Mutating a minibinder against a helicase domain protein

The target was a superfamily 3 helicase domain-containing protein from Alphaproteobacteria. Its binding site combined an extended segment near the N terminus with a helical surface later in the chain, offering hydrophobic patches, charged groups and exposed backbone. The binder was a helical protein of 84 residues. All structures and binding outcomes here were computed, and none was measured in an assay.

Target sequence: MKIENDNSQLTIEMPKRTALDREDFLVNARNKSAVEFIDNFYKEPIKRGILIGPKGCGKTHLVNVLCKSLEGINWSFLSSENRDIYNIFNANDVIIIEDINNFNSKQKEDFLFHSINLSKELSKALLLTSSLKVSKLNFKTLDLVSRLEAMNTAFIEEPDDTLMEALIIKLFNDRQLLVKPNTVNFLMQRIERSYLGVSEIIELIDKVSLSQKKSVSIKLIKALID

Starting binder: SDSDYYDFSLFNSSLELAEELDKEERRVFLAALQAALLYARGYITMEEIEAYYSSDDDDDDEVGRKALAEMKKAAEALEELLRQ

Backbone model:
């Protein structure tokens, strides 16, 4: 008679964790100015700004930090599919439009241009996020590009080696998976040096570790990326 | 809720210290801290950690042994702190 699945002791005890608090964001030289930008966003006269950084760098985490800091202040996300833009701006003090790098039509450009104008007309704070610099967006509306380039802008840079190692360890820790120093070194030599690349490979390792009921090891990872 | 890991705040504070270490020392430090935090919160037992670090799956080396030793020291300190 078999008691179910004793081999999972090293891989999962699953308390759910919401890791979007300010203290959960790893701060280093590559993101410090963006963290300061977010911490001060609503504390200044009415602001329009853009947070720019590569996919997976923590833009949404920092937006959630801002929102949690806005006790007693009305705020809302706004997507290009919302039809009642004026009422959303009128009812809120801070409006957030994420991932403008995905705006790939005239209608979405017009939505963004209108939103910027409403922010100005109604004196409401507007925060945009993007995975690309404005100069790399393929926006055809020149007045929109000029408006975006005039906004306060903060950047998150790609990780350096120290931040990469910390991210690897953090992402394994979030999944309650042990990792040895030599396994971290193996990953550092082989994975794409990007926030998204780290996140994707750690997610894959977690899935394989769970399905095979095996601890994280160089042997396990080699089968996935070598 | 209770899902906020103050240990992550400690990990974040420790990142400044980690930047002063060479690569090997940094990896040892970060891995030891990770294991000690999982242990102190009750997610993993010391026996499970020792079994993992004693495994032959990933060519044992001196770096892994140093990490285990540092983890045990950190875990004793964290356990004492959390009991007070």
């Amino acid at each position: 008679m078999k008691i179910e699945n004793d081999n999972s002791q090293l891989t999962i005890e699953m308390p759910k964790r919401t890791a979007l608090d300010r203290e959960d964001f790893l701060v280093n030289a590559r993101n410090k100015s963006a963290v300061e930008f977010i911490d001060n966003f609503y504390k200044e006269p009415i602001k329009r700004g853009i947070l720019i950084g590569p996919k997976g760098c923590g833009k949404t985490h920092l937006v959630n930090v801002l929102c949690k800091s806005l006790e007693g202040i009305n705020w809302s996300f706004l997507s290009s599919e919302n039809r009642d833009i004026y009422n959303i701006f009128n009812a809120n003090d801070v409006i957030i439009i994420e991932d403008i790098n995905n705006f790939n039509s005239k209608q979405k450009e017009d939505f963004l241009f209108h939103s910027i104008n409403l922010s100005k007309e109604l004196s409401k704070a507007l925060l945009l996020t993007s995975s690309l610099k404005v100069s790399k967006l393929n926006f055809k509306t020149l007045d929109l590009v000029s408006r975006l380039e005039a906004m306060n802008t903060a950047f998150i840079e790609e990780p350096d080696d120290t931040l990469m190692e910390a991210l690897i360890i953090k992402l394994f820790n979030d999944r309650q998976l042990l990792v040895k120093p030599n396994t971290v070194n193996f990953l550092m030599q082989r994975i794409e040096r990007s926030y998204l690349g780290v996140s994707e490979i750690i997610e894959l390792i977690d899935k394989v570790s769970l399905s095979q009921k095996k601890s994280v090891s160089i042997k396990l990872i080699k089968a996935l990326i070598d | 809720s209770d899902s906020d890991y103050y240990d992550f705040s400690l990990f974040n504070s420790s990142l400044e210290l980690a930047e002063e270490l060479d690569k090997e020392e940094r990896r040892v430090f970060l891995a030891a801290l990770q294991a000690a935090l999982l242990y102190a919160r009750g997610y993993i037992t010391m026996e499970e950690i020792e079994a993992y670090y004693s495994s032959d799956d990933d060519d044992d080396d001196e770096v892994g042994r140093k990490a285990l030793a540092e983890m045990k020291k950190a875990a004793e300190a964290l356990e004492e702190l959390l009991r007070q």

1. As a result of I44L/D58S/D60P/D61N, predicted affinity held. Binder L44 met target L178 as isoleucine had. S58 gave up the aspartate's hydrogen bonds to target T183 and I218 for one to K180, N61 lost the bond to target N182, and position 60 still had no lasting partner. These polar contacts seemed exchangeable, and the starting design was kept.

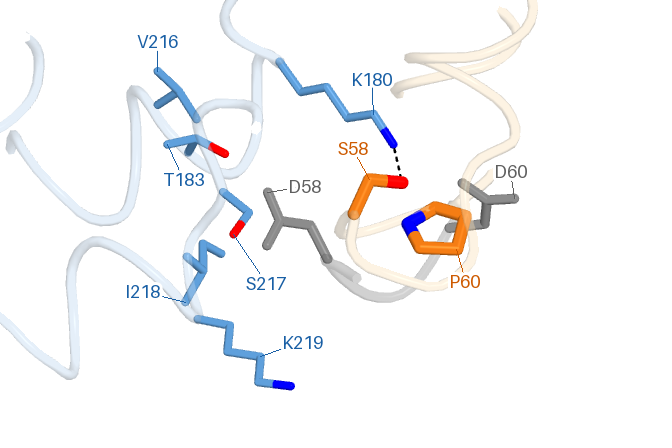
D58S and D60P near target K180, T183 and I218, with old side chains gray, new ones orange and target residues blue. Here and below, any dashes link polar atoms that lie close in one sampled model; the text counts only contacts that most of the models share.

2. By the model's reckoning, L15Q/I49V/Y52A/Y53V bound far more weakly than the starting design, and it was dropped. No reliable complex emerged. Binder Y52 had lain along target L178, V179 and K180, hydrogen-bonding to backbone at L178 and V216, while Y53 touched K180, I49 touched L178 and L15 touched A166. Losing so much nonpolar surface probably mattered, though no single mutation could be blamed.

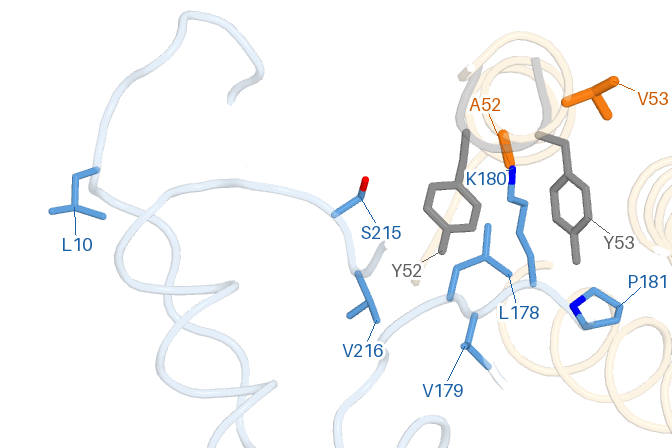
Y52A and Y53V near target L178, V179, K180 and V216.

3. The way I see it, E19P was a non-event for predicted binding, so the starting design stayed. Binder E19 had rested against target T162, whereas proline found no stable partner. The binder shifted and its Y6 reached target M14, perhaps making up the difference.

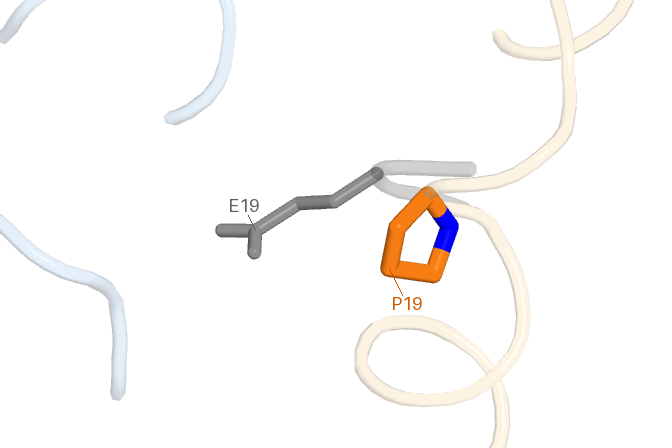
E19P, with the old binder laid onto the new pose and no target residue close enough to draw.

4. As a result of R27E/L30N/I49N/D59A, predicted affinity fell sharply, and the mutant was discarded without a credible docking. Binder R27 had formed a salt bridge with target E165 and lain across P181, V184 and N185, so glutamate probably brought repulsion. L30N and I49N also put polar groups where hydrophobic ones had met target E165 and L178. Binder D59 had only grazed target N182.

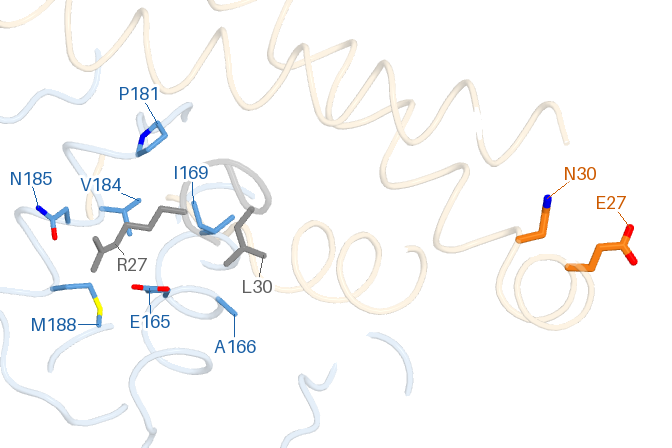
R27E and L30N laid onto the earlier pose, near target E165, P181, V184 and N185.

5. By the model's reckoning, Q34R/D61H was a far weaker binder than the starting design, which remained in place. The model could not position it convincingly. Binder Q34 had fitted against target I169 and N173 and hydrogen-bonded to the L177 backbone, where a long, charged arginine may have been hard to accommodate. Binder D61's bond to target N182 had seemed dispensable in mutant 1, but histidine could also have contributed.

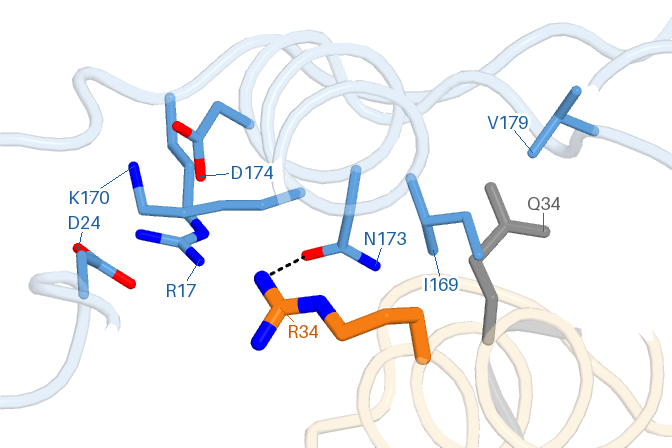
Q34R near target I169, K170 and N173.

6. The way I see it, F8M left predicted binding essentially unchanged, and it was not kept. Methionine preserved the phenylalanine's contacts with target D24 and K170 and added E23, suggesting that this charged patch did not need an aromatic ring.

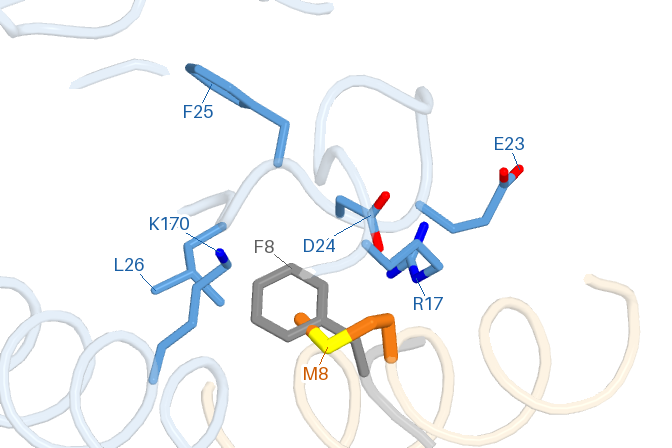
F8M near target E23, D24 and K170.

7. As a result of Y5K, predicted affinity increased, making this the best design so far. Tyrosine had only brushed target P15 and R17, and lysine made no persistent contact, so the position's own contacts did not explain the gain. Elsewhere, binder F11 traded target L26 for K170 and N173, and binder L30 reached target A166.

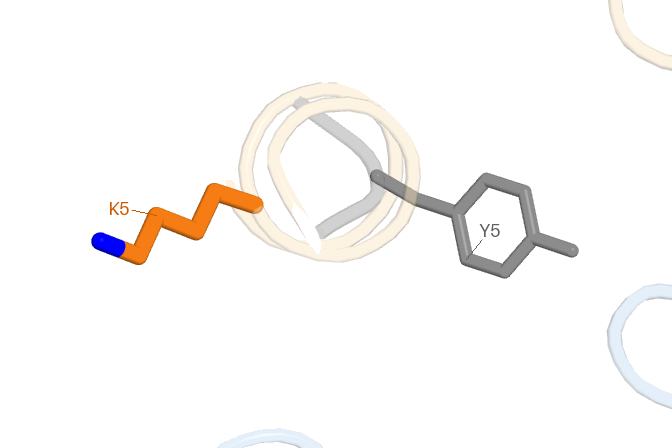
Y5K, with the old binder laid onto the new pose and no target residue within drawing range.

8. By the model's reckoning, E16Q/Q34M bound more weakly than the Y5K design and was set aside. Binder position 16 had no regular partner either way. M34 stayed against target I169 and N173, and its backbone bonded to N173, but it lost glutamine's contact with L178 and hydrogen bond to the L177 backbone. That loss may have hurt, although the two mutations were not separated.

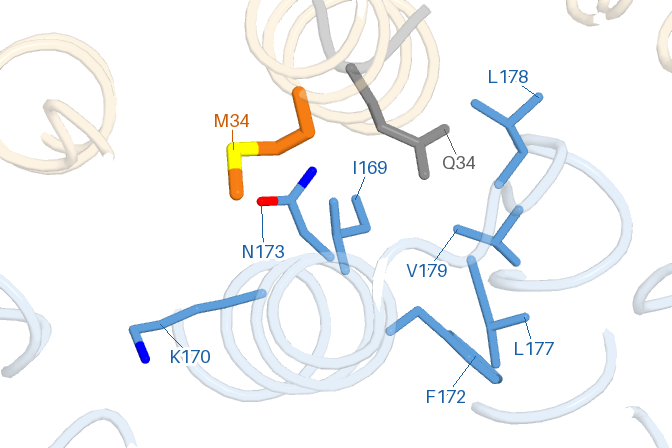
Q34M near target I169, N173, L177 and L178.

9. The way I see it, E19P/Q34M was a large loss for predicted binding, leaving Y5K ahead. M34 behaved as in mutant 8. In this background binder E19 had hydrogen-bonded to target N28 and touched T162, despite the like-charged D160 nearby. Proline kept neither contact, and binder R26 lost its bond to target T162. Though tolerated earlier, a helix-disrupting proline may have cost more in this setting.

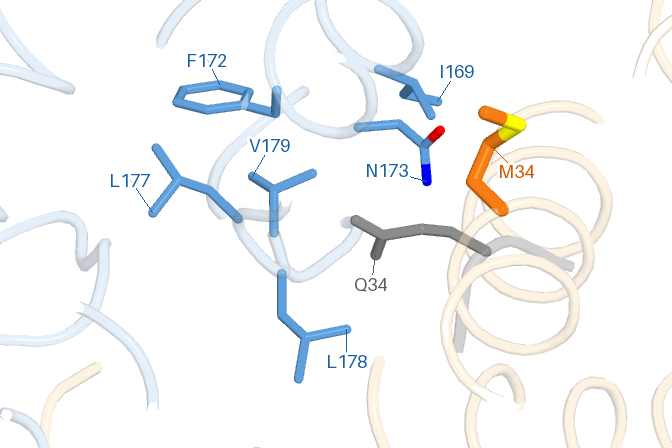
Q34M near target I169, N173 and L178.

10. As a result of F11Y/R27I/Q34M/D57E, predicted affinity rose, and all four mutations joined Y5K in the best design so far. Binder Y11 settled against target L26, A166 and I169, adding a hydrogen bond to the A166 backbone, as a tyrosine hydroxyl can. I27 gave up arginine's salt bridge but covered target E165, P181, V184 and N185. M34 still met target I169 and N173, and position 57 had no fixed partner. The binder shifted, bringing its V28 to target P181 and its A35 to target L178. Better nonpolar fit plausibly helped, but no mutation could be credited alone.

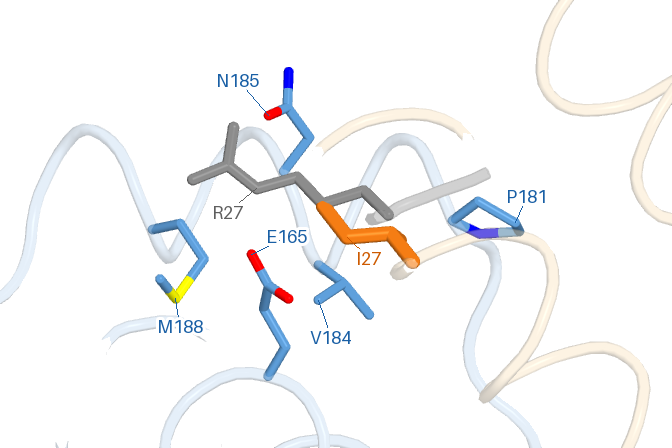
R27I near target E165, P181, V184 and N185.

11. By the model's reckoning, F8Q bound about as well as the best design so far, and it was not adopted. Glutamine kept the phenylalanine's contact with target R17 and added E23 and K170, while binder A31 and A35 lost their contacts. Position 8 again appeared tolerant.

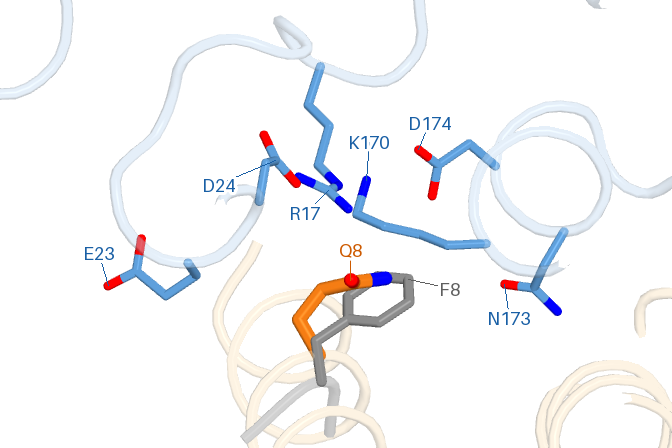
F8Q near target R17, E23 and K170.

12. The way I see it, L15A/D61E was a loss for predicted binding, so mutant 10 stood. Binder L15 had lightly touched a target patch including L26, V27, T162, L163 and A166, of which alanine skimmed only L26 and A166. E61 lost aspartate's hydrogen bond to target N182, and the binder moved. Leucine may have been useful filler despite its loose contacts.

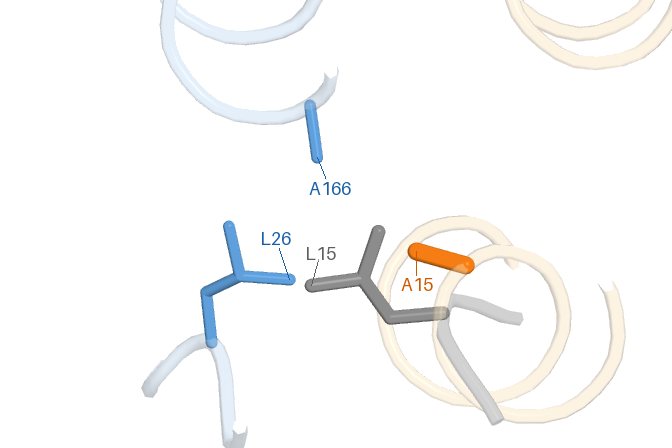
L15A near target L26 and A166, with the old binder laid onto the new pose.

13. As a result of F8M/L38A, predicted affinity improved, and both mutations entered the best design so far. Binder M8 left target R17 for E23 and K170, while A38 kept only a trace of leucine's contact with target I12. Binder K5 now reached target D21, and binder S9 reached target E23. F8M had been neutral in an earlier background, so the gain might have reflected L38A, the pairing or the changed surroundings.

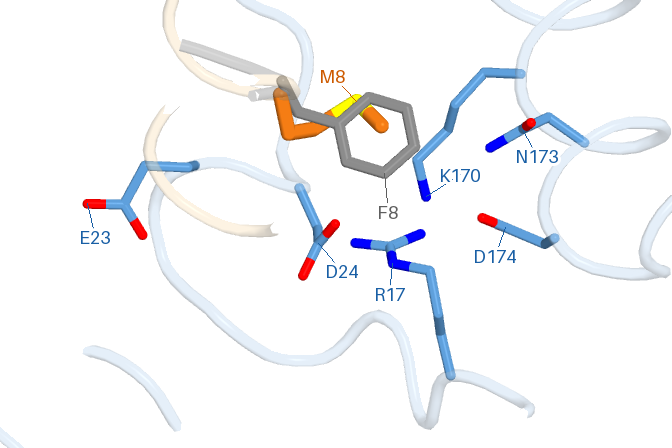
F8M near target R17, E23 and K170.

14. By the model's reckoning, I27H was a far weaker binder than mutant 13 and was rejected. Histidine touched the same target residues, E165, P181, V184 and N185, so the contacts alone did not explain the drop. A flat, polar ring may have suited this patch less than isoleucine or arginine's flexible aliphatic stem.

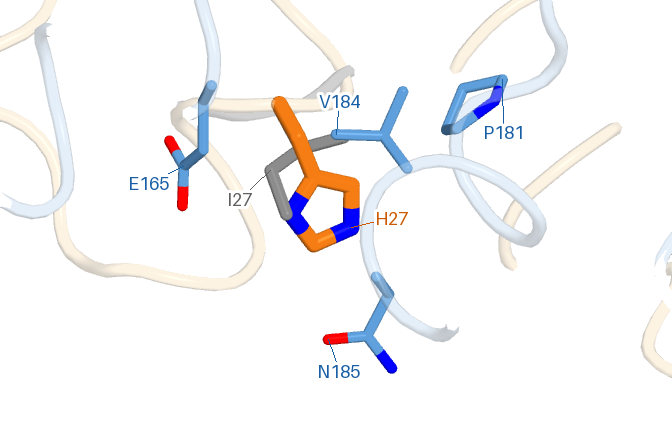
I27H near target E165, P181, V184 and N185.

15. The way I see it, D4S/N12H/V28S/L30F was a heavy loss for predicted binding, and it was not retained. Binder N12's amide suited the exposed target backbone, with hydrogen bonds to E23, F25 and V27, of which histidine kept only the last. S28 largely withdrew from target P181, and S4 lost a faint contact with target R17. F30 spread from target A166 onto T162, E165 and I169, possibly crowding the interface. Any of these could have contributed.

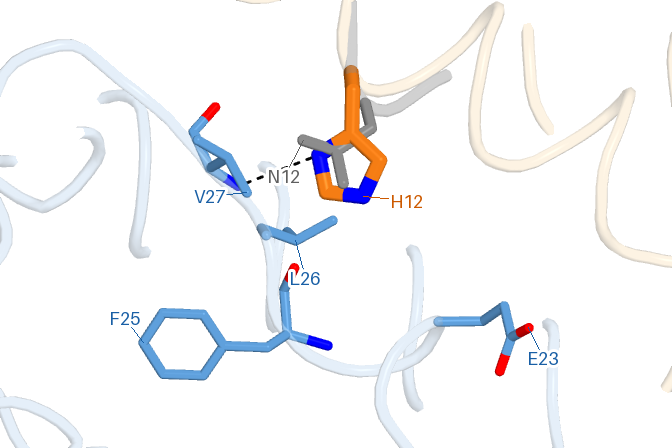
N12H near target E23, F25, L26 and V27.

The best design overall was mutant 13, carrying Y5K/F8M/F11Y/R27I/Q34M/L38A/D57E. Its interface was modelled with confidence, and it was predicted to bind far better than the starting design.

Final binder: SDSDKYDMSLYNSSLELAEELDKEERIVFLAALMAALAYARGYITMEEIEAYYSSDEDDDDEVGRKALAEMKKAAEALEELLRQ

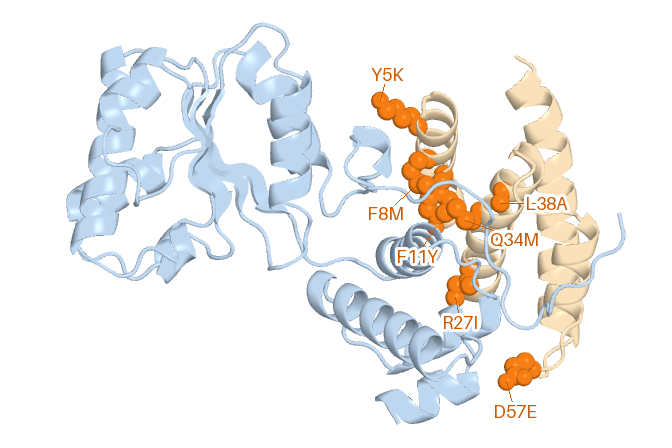
The final complex, with the target pale blue, the binder pale orange and side chains that differ from the start as orange spheres.

For this target, the predictions favored a nonpolar center flanked by hydrogen bonds to backbone. Binder position 27 gave the clearest evidence, preferring isoleucine to histidine against target P181 and V184. Small hydrophobic residues at binder positions 28, 31, 63 and 67 surrounded target P181, while L30 and M34 covered target A166 and I169. Binder tyrosines 11 and 52 supplied both surface and hydrogen bonds, near target A166 and L178 respectively. The small amide of binder N12 matched the target's E23 to V27 backbone, and binder R26 paired with target E165. At the edge, binder position 5 favored lysine over tyrosine, and position 8 accepted several side chains.

Besides histidine at binder position 27, the predictions argued against acid there, arginine at 34, histidine at 12, shrinking L15 or Y52, and polar residues at 28 or 30. Those further warnings came from combined mutations and were less certain.